A binder for this site on holo-ACP synthase from Bacillota must accommodate oil and charge side by side. Helices present hydrophobic side chains among lysine, arginine and glutamate, while a neighbouring strand and a glycine-rich loop offer backbone groups for hydrogen bonding. Covering the nonpolar surface without stranding a charge is the chemical problem.

Target sequence: MILGIGTDLVELKRIVQVGEDALASKILTFSERAIYEKKKKKSEFLGGRFAAKEAISKAFGTGIGRFIAFQDIEILPNELGQPVVSIASIVWEKTERKPATIHLTITHSHEYAVAFAILEQRVWNE

Starting 65-residue minibinder: VEIIDEDEFEFYLTREILRRARRRLGDTDVNRNDIFLYLLVFQDDPELRRALERGERARRRARRR

The predicted pose of the binder on its target:
Amino acid sequence: MILGIGTDLVELKRIVQVGEDALASKILTFSERAIYEKKKKKSEFLGGRFAAKEAISKAFGTGIGRFIAFQDIEILPNELGQPVVSIASIVWEKTERKPATIHLTITHSHEYAVAFAILEQRVWNE
Amino acid sequence: VEIIDEDEFEFYLTREILRRARRRLGDTDVNRNDIFLYLLVFQDDPELRRALERGERARRRARRR
Repeated sequence: MILGIGTDLVELKRIVQVGEDALASKILTFSERAIYEKKKKKSEFLGGRFAAKEAISKAFGTGIGRFIAFQDIEILPNELGQPVVSIASIVWEKTERKPATIHLTITHSHEYAVAFAILEQRVWNE
Repeated sequence: VEIIDEDEFEFYLTREILRRARRRLGDTDVNRNDIFLYLLVFQDDPELRRALERGERARRRARRR
């Protein structure tokens, strides 16, 4: 059962304009920061993560704020390089939801990053 | 590390915040995400912090009936 959907698009020039390292400090987890530090195209990585976390928050219906913070969302690549989402357990409590699955995709061009997220509650044992 | 509640973001969109964001980004054509990025990064500026706090108080008053 799909509980929500979200998308977000961000211009990569805005990431550079506000300051890449400053933004990274605000939006990335420790594990994500380690990946960021090795990236040559830092704005693409940051734009992707910003758009992804925004899209996820929209799928929850809250946006980023008192229910879900950037640091509550962790997006790390699996063995195939696909984004895998981890949500801090407190988010499920704050949003009064059972833990659910998040499907995420991220793409970039030279000028922007876009992400698409689906919040899905799987019905297993009913 | 929570700074702004996007669900009620309009309470932070004062003329001063819009002017500061446009000046910092060098562009009058800024969207909601651009302003949010600006606020997220520069929230420690004392003048901006005061403007954000005014927006937060207005939000709390609007939620009361």

Every structure and binding effect here is computed, and however plausible, none has been measured. Each variant is built on and compared with the template, the best design so far. Replacements always refer to the binder.

## Variant 1: L25I, D34R and R59T

Binder L25 rests against target Q17, D34 forms a salt bridge with target R14, and R59 lies near the like charge of target R66. With all three replaced, the variant is predicted to bind far worse and has no reliable placement. Reversing the charge facing R14 is a plausible cause, though the other replacements may contribute.

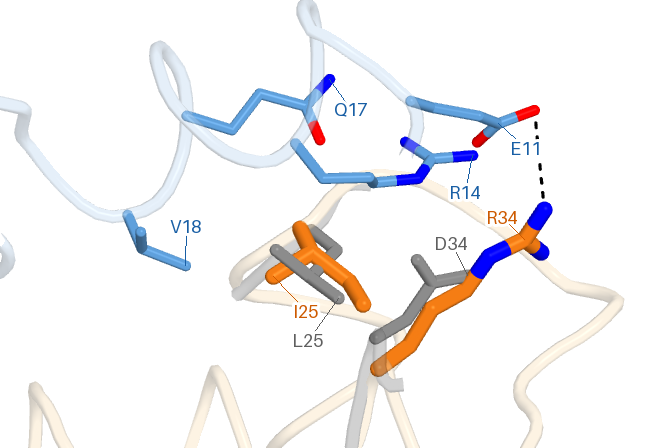
D34R and L25I near target E11, R14, Q17 and V18, with old side chains gray, new ones orange and target residues blue. Each close-up shows one of several predicted models, with close polar atoms joined by dashes; some don't hold up in repeat predictions, and the text doesn't count them.

## Variant 2: N33Y and L40M

Binder N33 hydrogen-bonds to target D8 and the L9 backbone and touches F50; L40 meets target K26 and F70. The pair is expected to hurt. Tyrosine keeps D8 and F50 and reaches V10 but gives up the backbone bond, while methionine retains only F70. A rigid ring may fit poorly beside the strand, but the two effects cannot be separated.

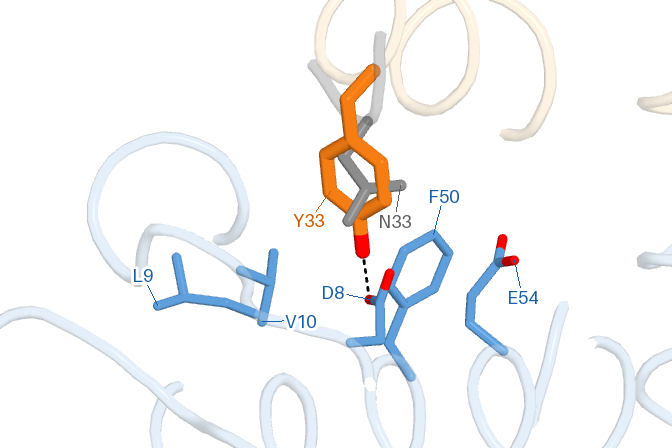
N33Y beside target D8, L9, V10 and F50.

## Variant 3: E2L, E6R and Q43P

Binder E2 touches target G65, and Q43 grazes target K26. E6 sits near the like charge of target E54 and hydrogen-bonds to the I64 backbone. This variant scores below the template. R6 gains a salt bridge to E54, but the I64 bonds disappear, L2 and P43 hold no lasting contact, and binder D44 loses target K26. These losses probably outweigh the new pairing.

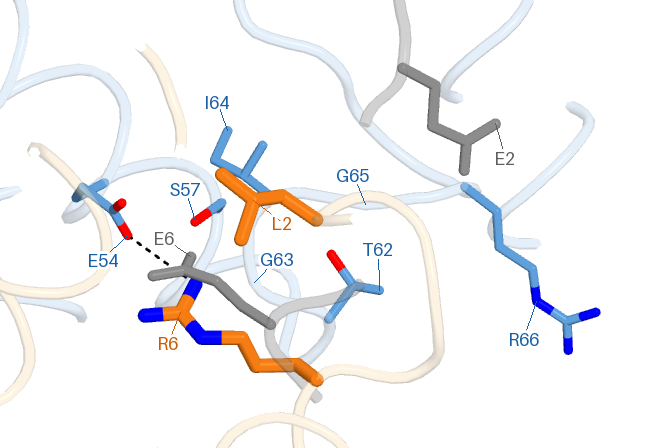
E6R and E2L with target E54 and the stretch from T62 to R66.

## Variant 4: E2D and V41E

Binder E2 lies against target G65, and V41 nestles between target V18 and L23. The replacements are predicted to be strongly deleterious, and the model cannot place the binder with confidence. V41E is the likelier culprit, since a carboxylate would shed water against hydrocarbons that offer nothing in return.

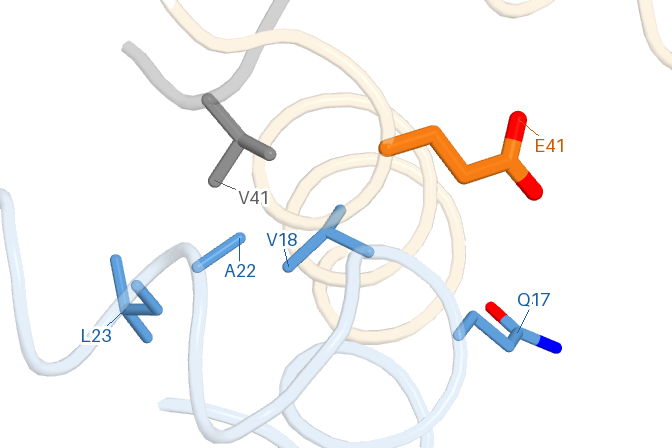
V41E, laid onto the earlier design's pose, near target V18, A22 and L23.

## Variant 5: L40F and V41A

Binder L40 contacts target K26 and F70, next to V41 on target V18 and L23. The variant is predicted to bind worse. Phenylalanine extends to target I27, but alanine no longer reaches L23. Extra bulk at one position apparently fails to compensate for a shorter neighbour, or is itself unwelcome.

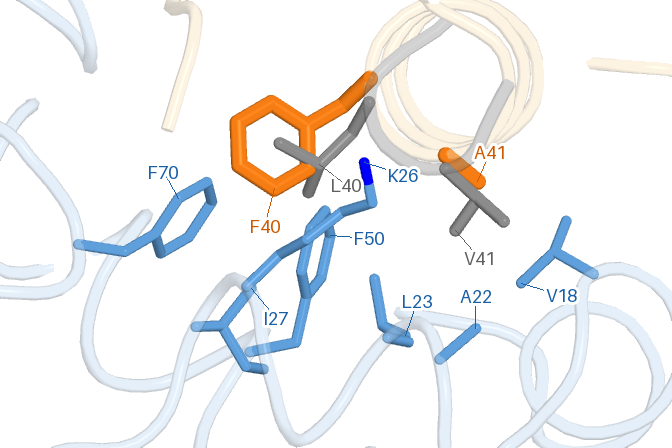
L40F and V41A facing target V18, L23, K26, I27 and F70.

## Variant 6: N33Q and L40V

The binder's N33 bonds to target D8 and L9, and its L40 leans on target K26 and F70. This pair is expected to help, and the variant becomes the template. Q33 keeps the D8 bond and touches V10 and F50; V40 contacts only F70. Variant 2 shows much the same contacts with the opposite outcome, so these alone explain little. A flexible amide and a compact valine may simply fit more comfortably.

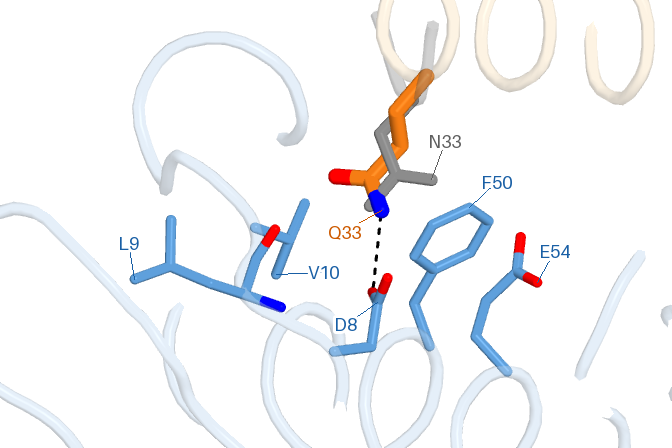
N33Q beside target D8, L9, V10 and F50.

## Variant 7: L25F and Q43R

Binder L25 only brushes target R14, Q17 and V18, and Q43 has no persistent partner. The combination is predicted to be neutral and is not kept. F25 lies more fully against those residues, while R43 remains unengaged. Elsewhere, binder D27 loses a salt bridge to target K13, which may offset the added contact.

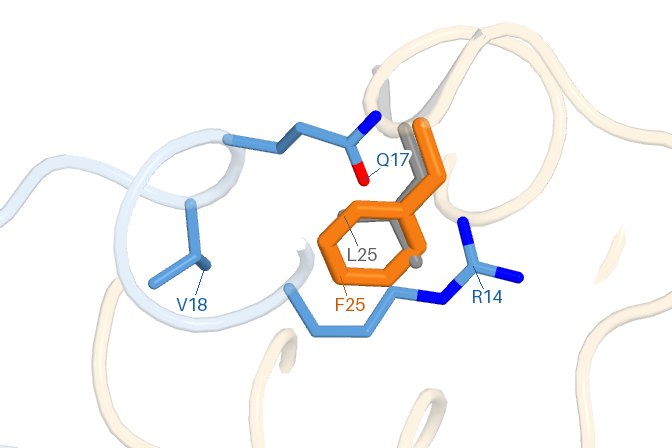
L25F against target R14, Q17 and V18.

## Variant 8: L37F and D44N

Binder L37 sits among target R14, I15, V18, L23 and F50, and D44 pairs with target K26. The variant scores far below the template. F37 reaches V10 but leaves V18, binder F42 also loses V18, and uncharged N44 scarcely meets K26. An oversized ring and a broken salt bridge could each be responsible.

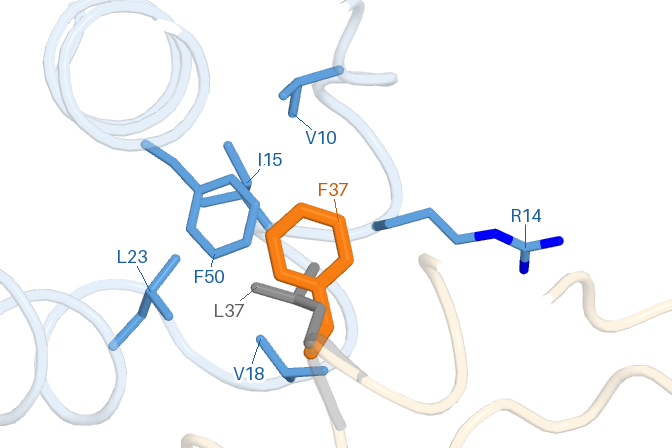
L37F among target V10, R14, I15, V18, L23 and F50.

## Variant 9: D5E, D34E and Y38R

Binder D5 touches target G65, D34 pairs with target R14, and Y38 skims target V18. Together the replacements are expected to hurt severely, leaving no trustworthy model of the complex. Both acids keep their charge, so their extra length may matter, as may bringing an arginine near target R14 and V18.

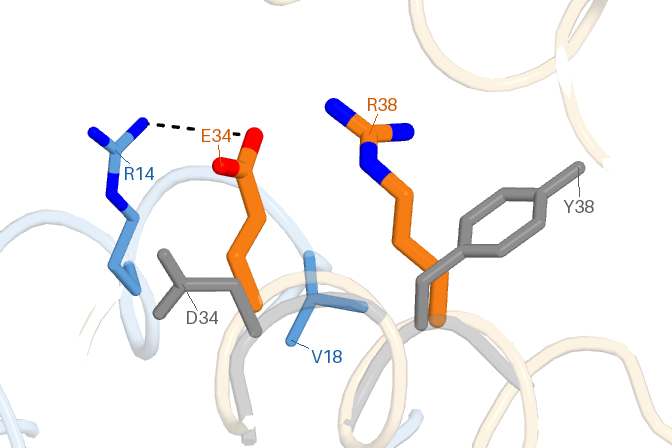
D34E and Y38R near target R14 and V18.

## Variant 10: E6R, D7R and R22Q

Binder E6 bonds to the target I64 backbone but lies close to the acidic E54. D7 grazes target T62, and R22 has no steady partner. The variant is predicted to bind better, and all three replacements enter the template.

R6 forms a salt bridge with E54 and, unlike in variant 3, preserves the backbone-to-backbone bond with I64. R7 meets target T62 and F67 despite the nearby R66, while Q22 stays unengaged. Turning repulsion into attraction seems to pay when the loop remains anchored, although no replacement is isolated.

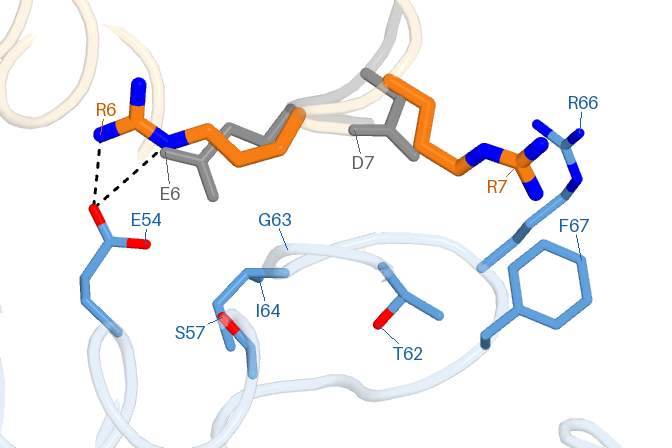
E6R and D7R with target E54, T62, I64, R66 and F67.

## Variant 11: L25F and Q43R

In the updated template, binder L25 touches target Q17, and Q43 makes no lasting contact. The variant scores level with the template, which stays. F25 again spreads across target R14, Q17 and V18, while R43 approaches the like charge of target K26. Either small effects cancel or neither matters much.

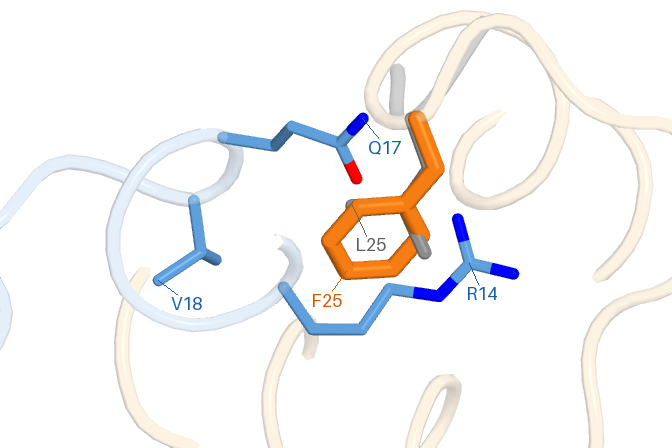
L25F beside target R14, Q17 and V18.

## Variant 12: L25F and Y38F

Binder L25 rests on target Q17, and Y38 lightly meets target V18. This pair is predicted to be neutral and is set aside. F25 broadens its contact and adds a backbone hydrogen bond to Q17; F38 remains as marginal as tyrosine. More contact at position 25 appears to bring little, and the tyrosine hydroxyl looks dispensable.

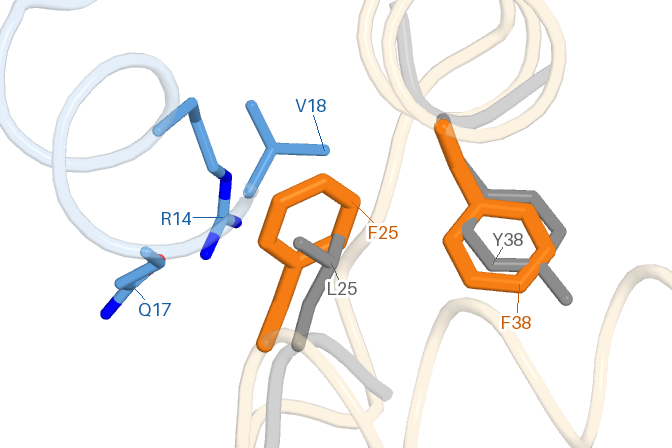
L25F and Y38F near target R14, Q17 and V18.

## Variant 13: D5H, F36R and Q43D

Binder D5 touches target G65 and holds R66 by a salt bridge and a bond to its backbone. F36 lies among target F50, E54, I64 and F70, while Q43 is free. The variant is predicted to bind worse.

R36 pairs with target E54 and D43 with target K26, but H5 disengages, the aromatic packing vanishes, and binder R6 loses both E54 and its backbone bond to I64. R36 seems to take over the partner of R6, at the cost of hydrophobic burial.

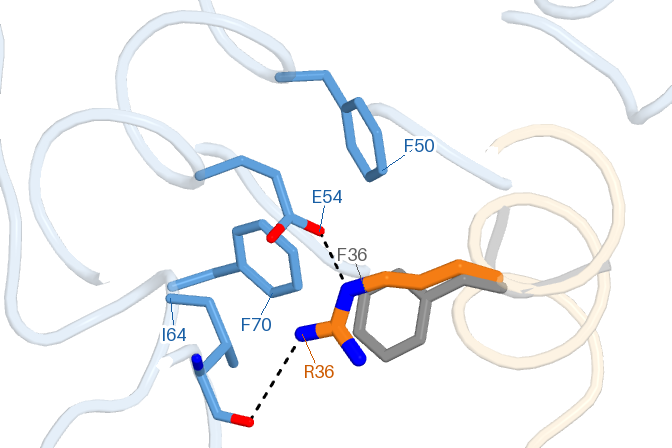
F36R among target F50, E54, I64 and F70.

## Variant 14: F9V and R65Q

Neither F9 nor R65 of the binder makes steady contact with the target. Replacing them is predicted to be beneficial, and both changes are carried forward. The new residues are equally detached. Binder Q33 regains target V10 and F50 while R6 and R7 lose some packing, so the contacts offer no clear explanation. The effect may act through the binder's own conformation.

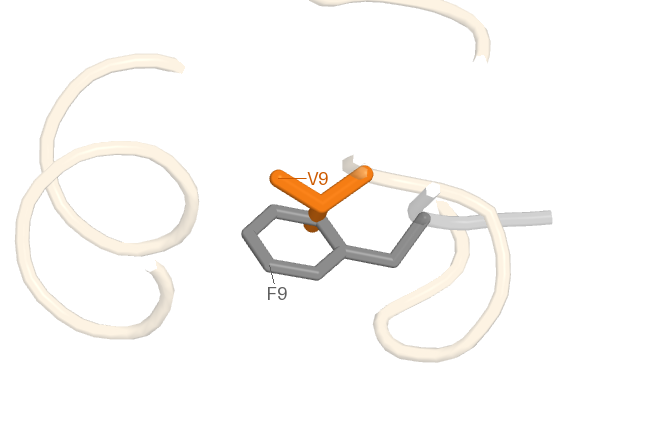
F9V, with no target residue close enough to be drawn.

## Variant 15: Q43R and G55A

Binder Q43, in a loop, and G55, in the third helix, both lack lasting target contacts. The variant scores below the template. R43 sits near target K26, and A55 touches nothing on the target. Repulsion may contribute, but variant 11 tolerates the same approach, so an internal effect of G55A is also possible.

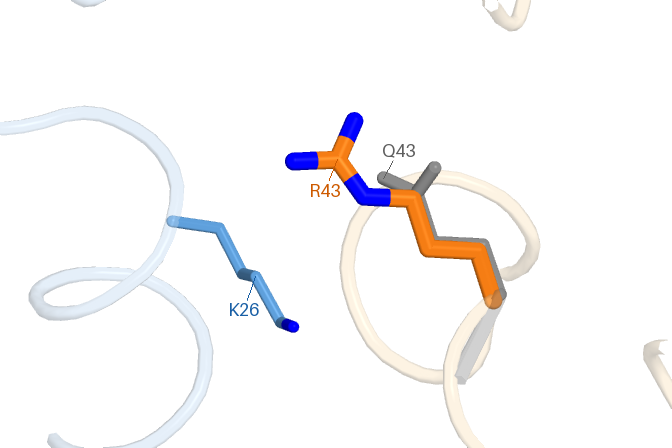
Q43R near target K26.

## Variant 16: I3V, R7D and E8G

Binder I3 lies against target G65 and R66, R7 touches target T62, and E8 just reaches target R66. These replacements are expected to hurt greatly. None of the new residues holds a contact, and binder R6 loses its backbone bond to target I64. Shorter side chains and a flexible glycine probably loosen the whole segment.

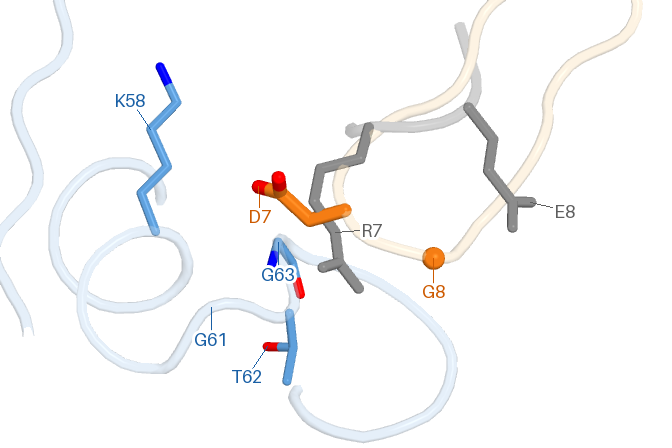
R7D and E8G near target K58, G61, T62 and G63, with the old binder laid onto the new pose.

## Variant 17: R7N, L25S and F36V

Binder R7 meets target T62, L25 meets target Q17, and F36 fills the space by target F50, E54, I64 and F70. The variant is predicted to bind far worse, with no dependable docked structure. All three side chains shrink, and losing the F36 ring is plausibly the heaviest cost.

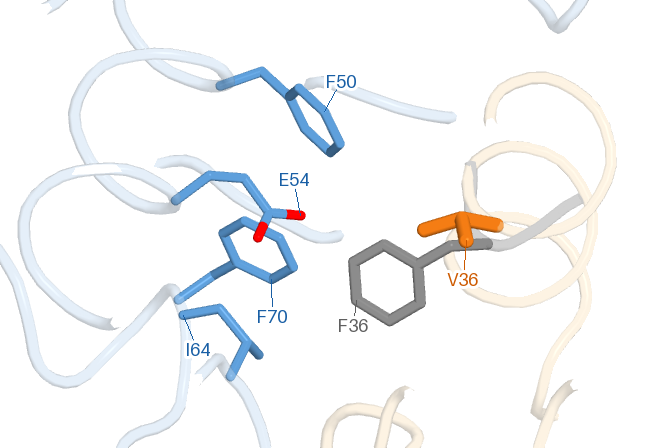
F36V among target F50, E54, I64 and F70.

## What the site asks of a binder

The best design is variant 14, which carries E6R, D7R, F9V, R22Q, N33Q, L40V and R65Q and is predicted to bind far better than the start, with a confidently modelled interface.

Final sequence: VEIIDRREVEFYLTREILRRAQRRLGDTDVNRQDIFLYLVVFQDDPELRRALERGERARRRARRQ

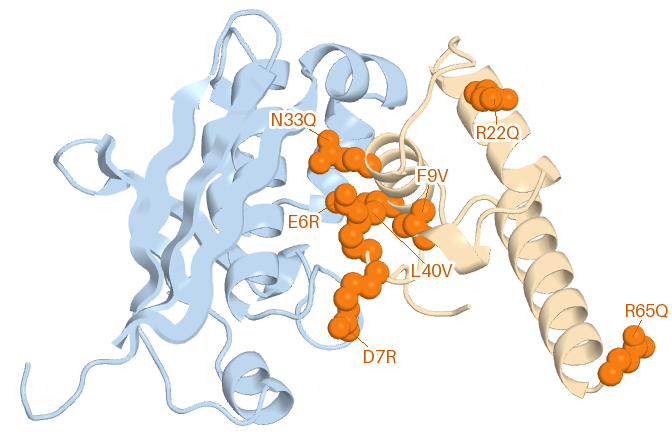
The final complex, with the target pale blue, the binder pale orange and side chains that differ from the start as orange spheres.

Since replacements always come in groups, lessons about single positions are inferences. The predictions favor a hydrophobic face on the binder's second helix: aromatic F36 against target F50, I64 and F70, L37 against target I15, V18, L23 and F50, compact V40 by target F70, and V41 on target V18 and L23. Designs that put charge on this face, shrink positions 36 or 41, or enlarge 37 or 40 all score lower.

Around that core, the predictions favor complementary polar groups. Binder D27 and D34 pair with target R14, D44 pairs with target K26, and Q33 bonds to target D8 and L9. In the N-terminal loop, I3 and D5 hold target G65 and R66, R7 meets target T62, and R6 pairs with target E54 while keeping its backbone bonded to I64. Extra bulk at position 25 brings no predicted gain. The changes to avoid are those that disturb the aspartates facing target R14 and K26, or that gain a salt bridge by sacrificing hydrophobic packing or the loop's backbone anchor.